# Side-chain swaps in a minibinder against a PaaI family thioesterase

The target was a PaaI family thioesterase from Pseudonocardia, or possibly one domain of it. The site lay on a group of neighbouring strands and an adjoining loop. No binding measurements entered this work, and every structure and outcome was computed.

Target sequence: MSARNDDVTGHTREAASTHEVGANSADSDPDAAPPPVGFRPVARRSGFLDLIGPLHVDETDPRAPVYGLRVGEQHTNSRGGVHGGVLSTLTDVALGYGTLAAHGATLALVTASLTIDFTGTANVGDWLEARTTLKRIGSRLAFASCEITSNGRTVASSSGVFSVPPAGQPEH

Starting design, a 67-residue minibinder: SDDESVGQPIELRLNARRELAFYFRGKRARIYLVDLDTGERELLADREFASEDEAEDFVLRVILAQQ

In silico complex, binder last:
Amino acid sequence: MSARNDDVTGHTREAASTHEVGANSADSDPDAAPPPVGFRPVARRSGFLDLIGPLHVDETDPRAPVYGLRVGEQHTNSRGGVHGGVLSTLTDVALGYGTLAAHGATLALVTASLTIDFTGTANVGDWLEARTTLKRIGSRLAFASCEITSNGRTVASSSGVFSVPPAGQPEH
Amino acid sequence: SDDESVGQPIELRLNARRELAFYFRGKRARIYLVDLDTGERELLADREFASEDEAEDFVLRVILAQQ
């Protein structure tokens, strides 16, 4: 497990403004609601995931992790609801990592098909949760779906097919 | 015999109008194209392959052909 400053919840006591939550509300706003019990910041970081983040995961069941994201001002579209690109990124992360978690092995999955249906909206302050269901993993293909909820209400769903490399053979 | 009574299909949404439904039984694969507006189903393939790998490779080719 890497310790490369991926615990962004450890020191967020910057003085809150007397106004509504602004940019960086999840990291530095003491008035931001904490993640629900069981969630902690994801250990794996990248520049892109940091821009979308802070992303959280609940690994209470390590074969079925739940990915979470508090909607902040940085996630909104021009109408103030959560941007579809944020939902797309969240489902892509959840599908990939959730499929690997359900299988219990480290595989180099390649997306063959991904379809996302946007069925609701979410607003600043909402808590998004993405849950992956592994439908099947065979020797060549994995099939999975993902549902994103905002405070319990579904706002997006997705279906994915992934290519699985041959067992025991690393990619080239 | 009715092989469909034994398992659940795996569905893959292609777009707002079409979906693929797959039935996998070891080395056998059955594939339907489903029209989501009408509910009609078209059988694309029902075959037994020499191996599970070959069945899944075939299914992938069908998926890519429908995109």

The site offered hydrophobic side chains (L141, F143, V161), small polar ones (S113, T115, S159), an acid (D117) and basic residues (including R136 and R140). The binder met it with two strands and a helix. Below, residues numbered above 100 belong to the target and all others to the binder. Each mutant was made from, and compared with, the best design so far, called the parent.

## The first strand and the helix

The first mutant combined I10->V, E52->L and L60->T. In the parent, binder I10 lay against target R136 and F143, E52 formed a salt bridge with R136, and L60 rested on L141. The prediction was that these swaps greatly weakened binding, and they were discarded. No reliable complex was obtained. Smaller side chains over the hydrophobic patch and a missing acid could each have contributed.

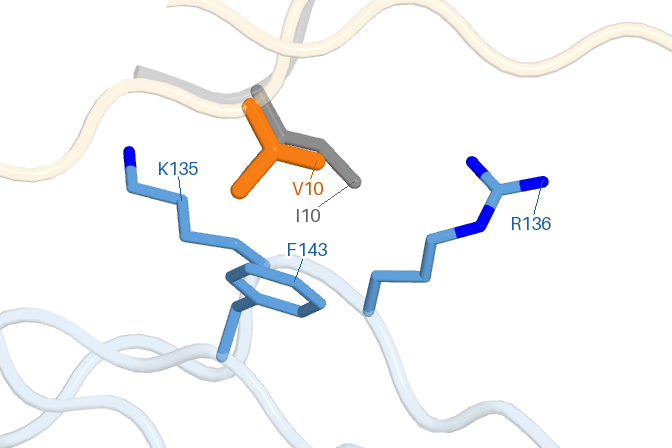
Binder I10->V near target K135, R136 and F143, with the old side chain gray, the new one orange and target residues blue. Throughout, dashed lines are the polar contacts of just the one model drawn; some don't hold up in repeat predictions, and the text doesn't count them.

R13->M was then made alone. The arginine touched target T115, shared a backbone hydrogen bond with it and paired with D117. In terms of predicted binding, this was a step backward from the parent. The mutant could not be placed with confidence. Methionine cannot form a salt bridge, and this parent may have depended on the one to D117.

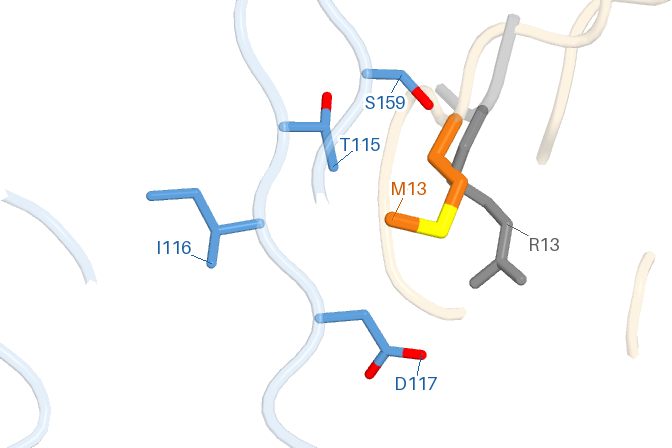
Binder R13->M with target T115, I116, D117 and S159.

I10->N, L12->P and D57->N altered the residues that met target R136 and F143, V161, and R140, respectively. In this mutant, modelled recognition of the target was much poorer, with no dependable binding geometry. Proline lacks a backbone NH and disrupts strands, while the asparagines removed a hydrophobic side chain and a charge. These possible costs could not be separated.

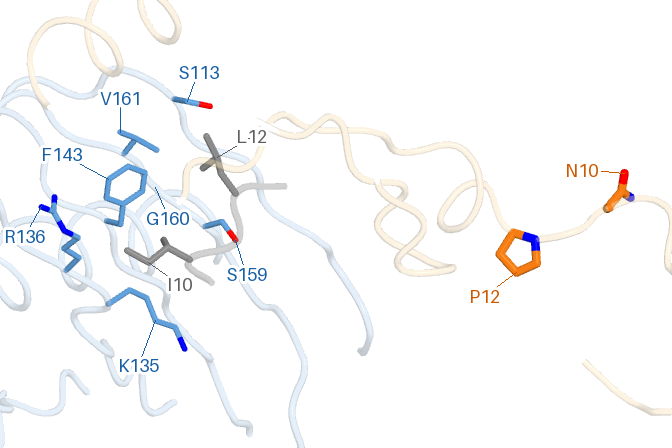
Binder I10->N and L12->P, laid onto the parent's pose, with target R136, F143 and V161.

E52->R and D53->E changed adjacent helix residues. E52 had paired with target R136, while D53 had hydrogen-bonded to S139 and touched R140. The swaps appeared to impair binding in the model. R52 brought positive charge close to R136, and E53 touched S139 and R140 without the hydrogen bond. E56 gained contact with S139, but D57 and V59 lost their packing against R140 and L141. Charge repulsion was one plausible contributor.

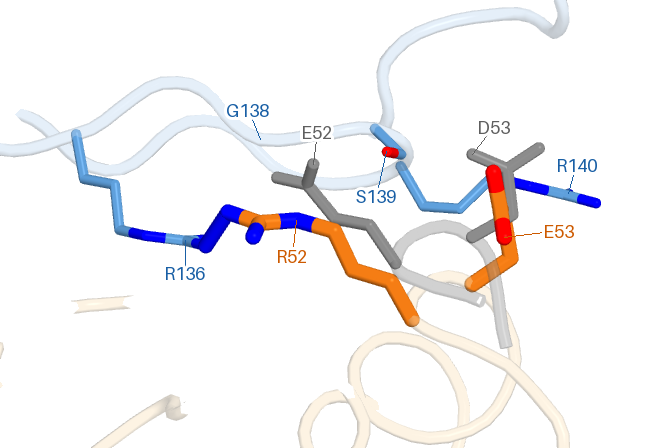
Binder E52->R and D53->E with target R136, S139 and R140.

## The strand edge around target T115

The next mutant carried R13->M, A16->K and L64->H. R13 had engaged target T115 and D117, A16 had made no lasting contact, and L64 had only grazed A112. With these swaps, predicted binding stayed about level, and the parent was kept. M13 made backbone hydrogen bonds to T115 and S159 and touched T115, D117 and S158. K16 paired with D117, and H64 hydrogen-bonded to the A112 backbone, while D57 and V59 again lost packing. Since M13 alone had fared worse, its companions apparently compensated, perhaps through the replacement salt bridge.

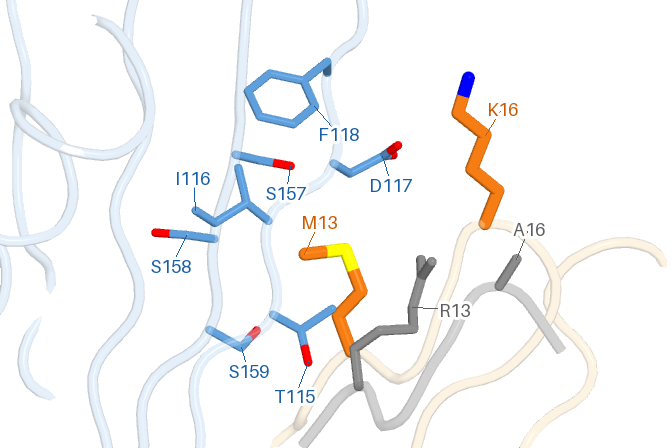
Binder R13->M and A16->K with target T115, D117, S158 and S159.

R13->L, D57->E and Q67->N involved the salt bridges to target D117 and R140 and a hydrogen bond to S113, respectively. The expectation from modelling was weaker binding, and the mutant's placement was uncertain. D117 had no replacement partner, and the other swaps changed the reach of polar groups, so no single cause stood out.

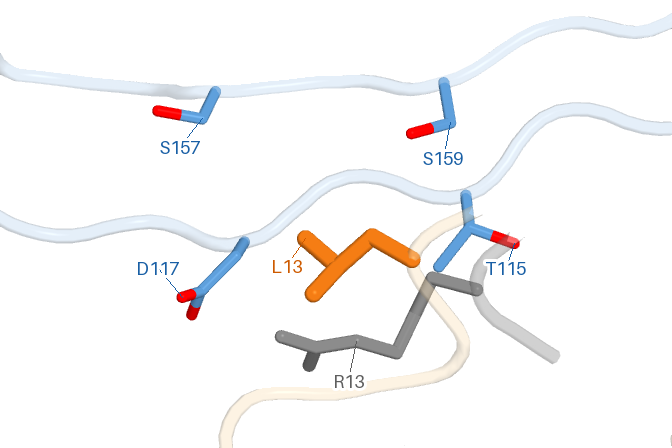
Binder R13->L with target T115, D117 and S159.

R13->V, F24->Y and E52->A replaced the partner of target D117, the ring lying on R136 and F143, and an acid paired with R136. For predicted binding, this mutant fell far behind the parent, and no credible complex emerged. Losing charge pairs on both sides of the site may have mattered, as may the hydroxyl added near F143.

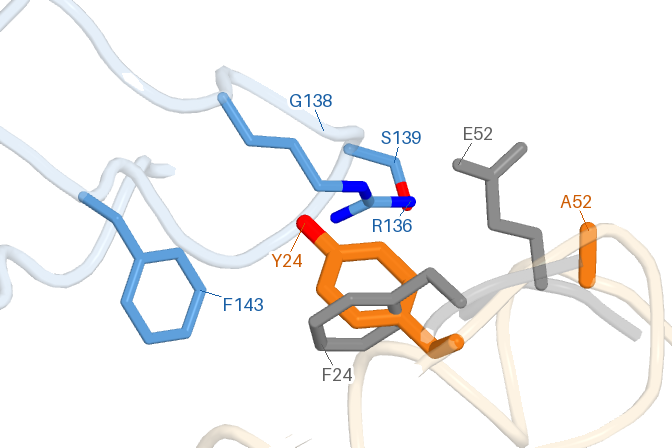
Binder F24->Y and E52->A, laid onto the parent's pose, with target R136, S139 and F143.

R13->Q, D57->E and L64->I again changed the partners of target D117 and R140, along with the leucine that brushed A112. Computed recognition was poorer, and the binding mode was unresolved. Glutamine can donate hydrogen bonds but has no charge to offer D117, although the other swaps may have shared the blame.

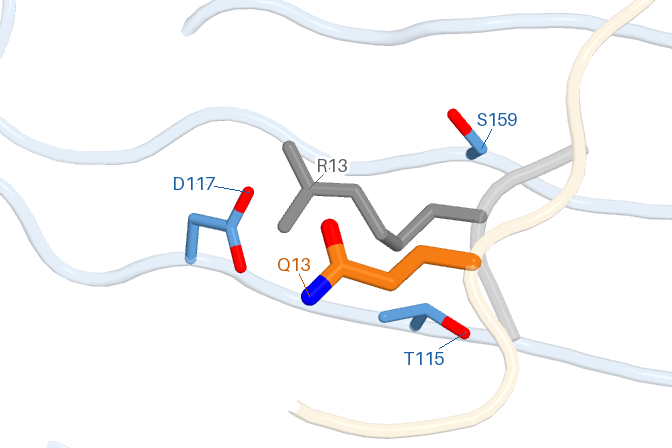
Binder R13->Q with target T115, D117 and S159.

L12->F was made alone, at a first-strand leucine that touched target V161. The swap appeared to improve predicted binding, and this mutant became the parent. F12 spread across S113, T115, S159, G160 and V161, and R13 gained a backbone hydrogen bond to S159. V59 lost contact with L141, and I63 with F143. The broad ring probably filled the space above these small residues and seated the strand more firmly.

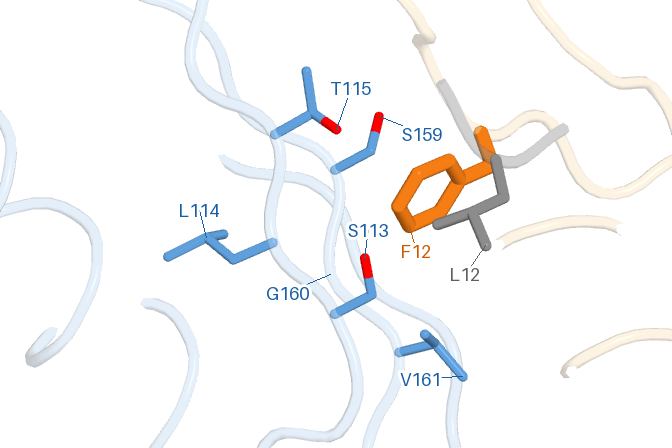
Binder L12->F with target S113, T115, S159, G160 and V161.

R13->M was repeated on this parent, where the arginine paired with target D117 and made backbone hydrogen bonds to T115 and S159. This time computed binding stayed about where it was, and the swap was not kept. M13 retained the backbone bonds and lay along T115, I116, D117 and S158. With F12 anchoring the strand, this packing could apparently stand in for the salt bridge.

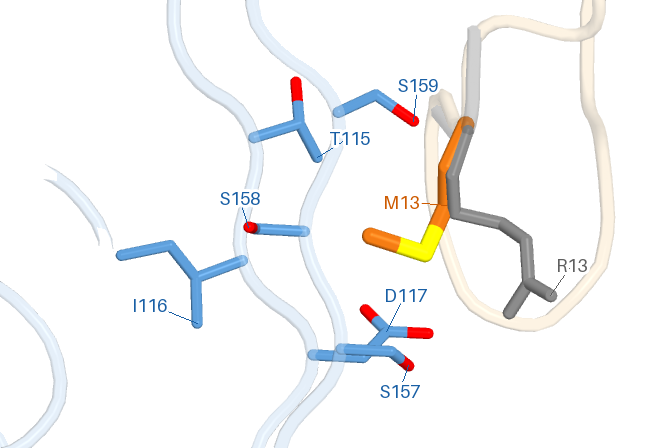
Binder R13->M with target T115, I116, D117, S158 and S159.

## The face around target F143

F22->L, F24->M and E52->R replaced two rings on target F143 and an acid paired with R136, which F24 also touched. The models suggested that binding weakened. L22 and M24 still reached F143, and M24 made a backbone hydrogen bond to R136. However, R52 merely touched S139, and E56 lost its own salt bridge to R136. Leaving that arginine without its acids may have hurt, as may the loss of aromatic surface.

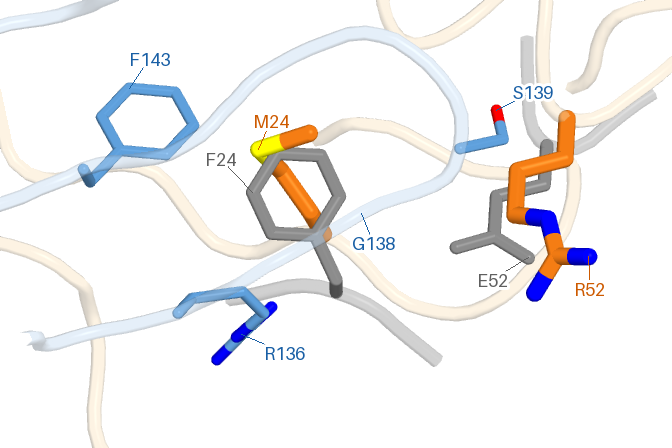
Binder F24->M and E52->R with target R136, S139 and F143.

F24->Q changed only the second-strand ring that lay on target R136 and F143. In predicted binding, it was a large step down from the parent, and no trustworthy complex was found. A polar amide was probably a poor substitute for a ring that could cover both phenylalanine and the flank of arginine.

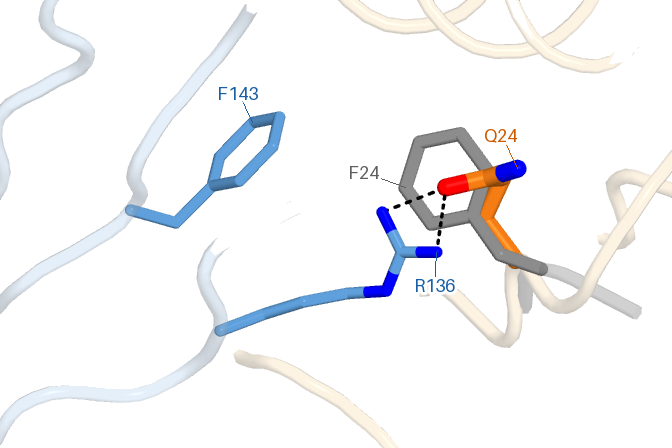
Binder F24->Q with target R136 and F143.

F12->L and E52->D shortened the side chain covering the hollow around target G160 and the acid paired with R136. Predicted recognition by this mutant was far poorer. L12 reached only S159 and V161, and D52 held no stable contact, although I63 regained F143. The result agreed with the earlier advantage of F12, but the shorter acid may have added to the loss.

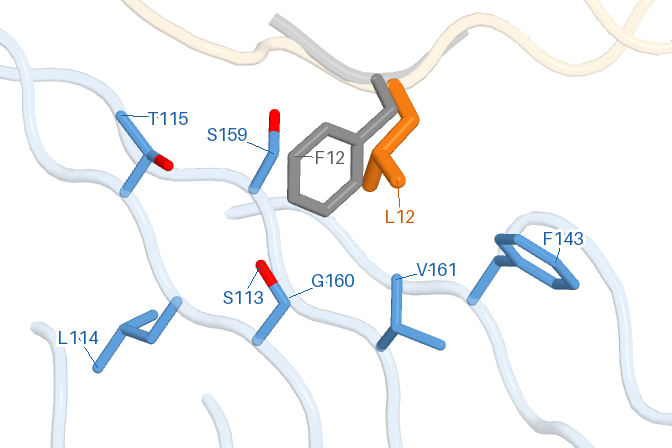
Binder F12->L with target S113, T115, S159, G160 and V161.

V59->Y enlarged a helix residue that, in this parent, sat against target F143. The swap appeared to impair modelled binding. Y59 lost that contact and only skimmed L141, while I63 came to touch F143. The tyrosine was probably too bulky for the space that valine had occupied.

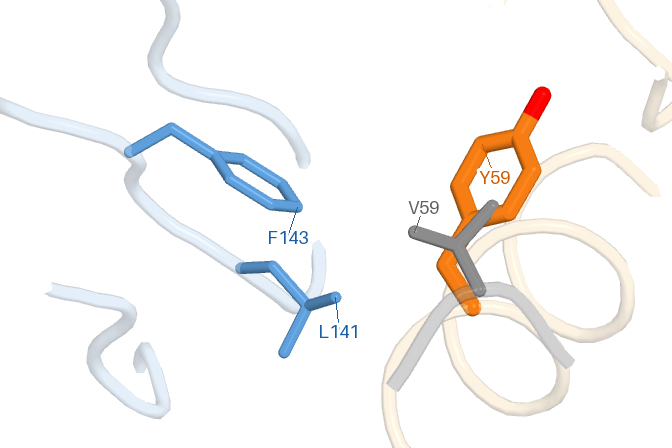
Binder V59->Y with target L141 and F143.

R13->H and F24->L altered the residue bonded to target T115, S159 and D117 and the ring on R136 and F143. With both swaps, predicted binding went down. H13 touched and hydrogen-bonded to D117 and kept the backbone bond to S159, but lost the one to T115. L24 kept both neighbours and added a backbone hydrogen bond to R136. Poorer strand pairing or the missing ring could have been responsible.

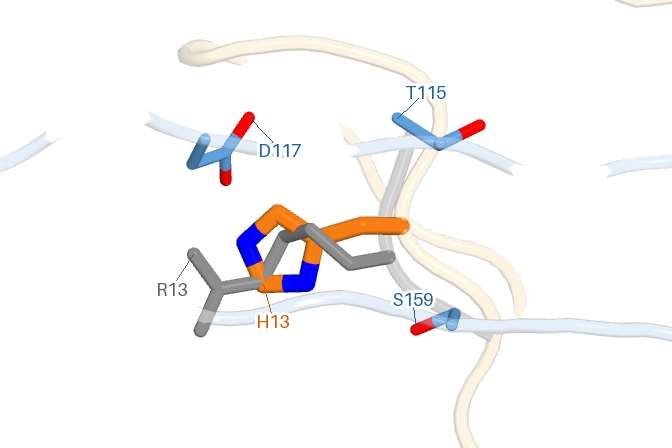
Binder R13->H with target T115, D117 and S159.

## The loops near target D117, and the helix

R13->M was combined with L36->R. R13 still supplied the salt bridge to target D117, and L36, in a loop, had no persistent target contact. The prediction was stronger binding, and both swaps were carried forward. M13 kept its backbone bonds and lay along T115, I116, D117 and S158, while R36 paired with D117. Because M13 alone had been neutral on this parent, the gain pointed to R36, which probably restored the charge pair while leaving methionine to pack.

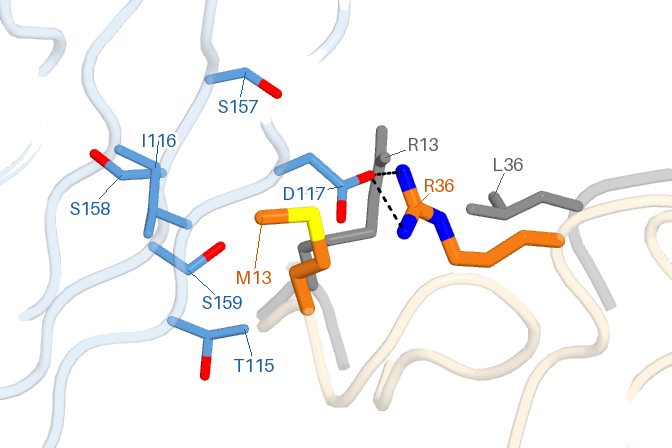
Binder R13->M and L36->R with target T115, I116, D117 and S158.

A16->K, F22->I and E48->N came next. A16 had grazed target D117, F22 had rested on F143, and E48 had no regular contact. In terms of predicted binding, the mutant improved on the parent and replaced it. K16 formed a salt bridge with D117 and hydrogen-bonded to the F118 backbone. I22 hardly reached F143, N48 remained uninvolved, and E52 lost its salt bridge to R136. The lysine was a plausible source of the gain, but it was never tested alone.

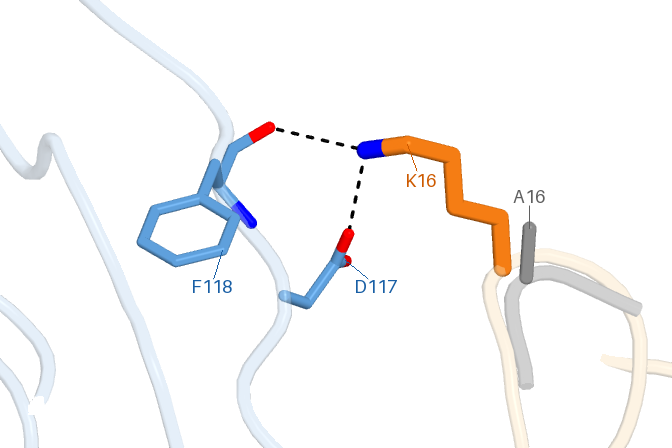
Binder A16->K with target D117 and F118.

E11->Q and L60->F changed a strand residue that brushed target S159 and a helix residue seated on A112, L141 and V161. Modelled recognition was much poorer, and the parent was retained. Both new residues kept the same neighbours, but F12 lost contact with S113. The larger F60 may have crowded the interface, although the contacts scarcely explained so large a loss.

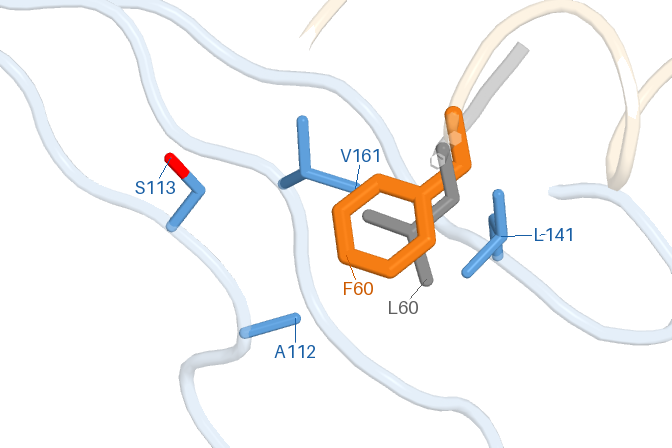
Binder L60->F with target A112, S113, L141 and V161.

## The assembled interface

The best design carried L12->F, R13->M, A16->K, F22->I, L36->R and E48->N. It was predicted to bind far better than the starting design, with a confidently modelled interface.

Final sequence: SDDESVGQPIEFMLNKRRELAIYFRGKRARIYLVDRDTGERELLADRNFASEDEAEDFVLRVILAQQ

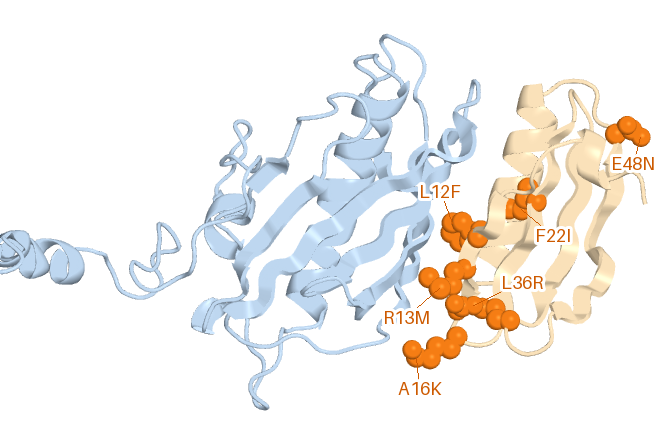
The final complex, with the target pale blue, the binder pale orange and side chains that differ from the start as orange spheres.

Along the strand edge, the predictions favored phenylalanine at binder position 12, over target G160 and its neighbours, and backbone hydrogen bonds from position 13 to T115 and S159. Methionine suited position 13 best when F12 was present and a loop residue supplied positive charge to D117, as R36 and K16 did in the final design.

Over target F143, L141 and V161, the favored side chains were hydrophobic: phenylalanine at binder position 24, valine at 59, and the original I10 and L60, which were changed only in combinations. Position 22 tolerated losing its ring in the final set of swaps. The basic loop region was met by binder acids D53, E56 and D57. E56, which was never varied, paired with target R136 and bonded to the R140 and L141 backbone, whereas the E52 salt bridge was absent from the best design.

The predictions argued against glutamine at position 24 and tyrosine at 59. Less directly, they disfavored proline in the first strand, a ring at 60, arginine at 52, and removing R13 without other support for the strand.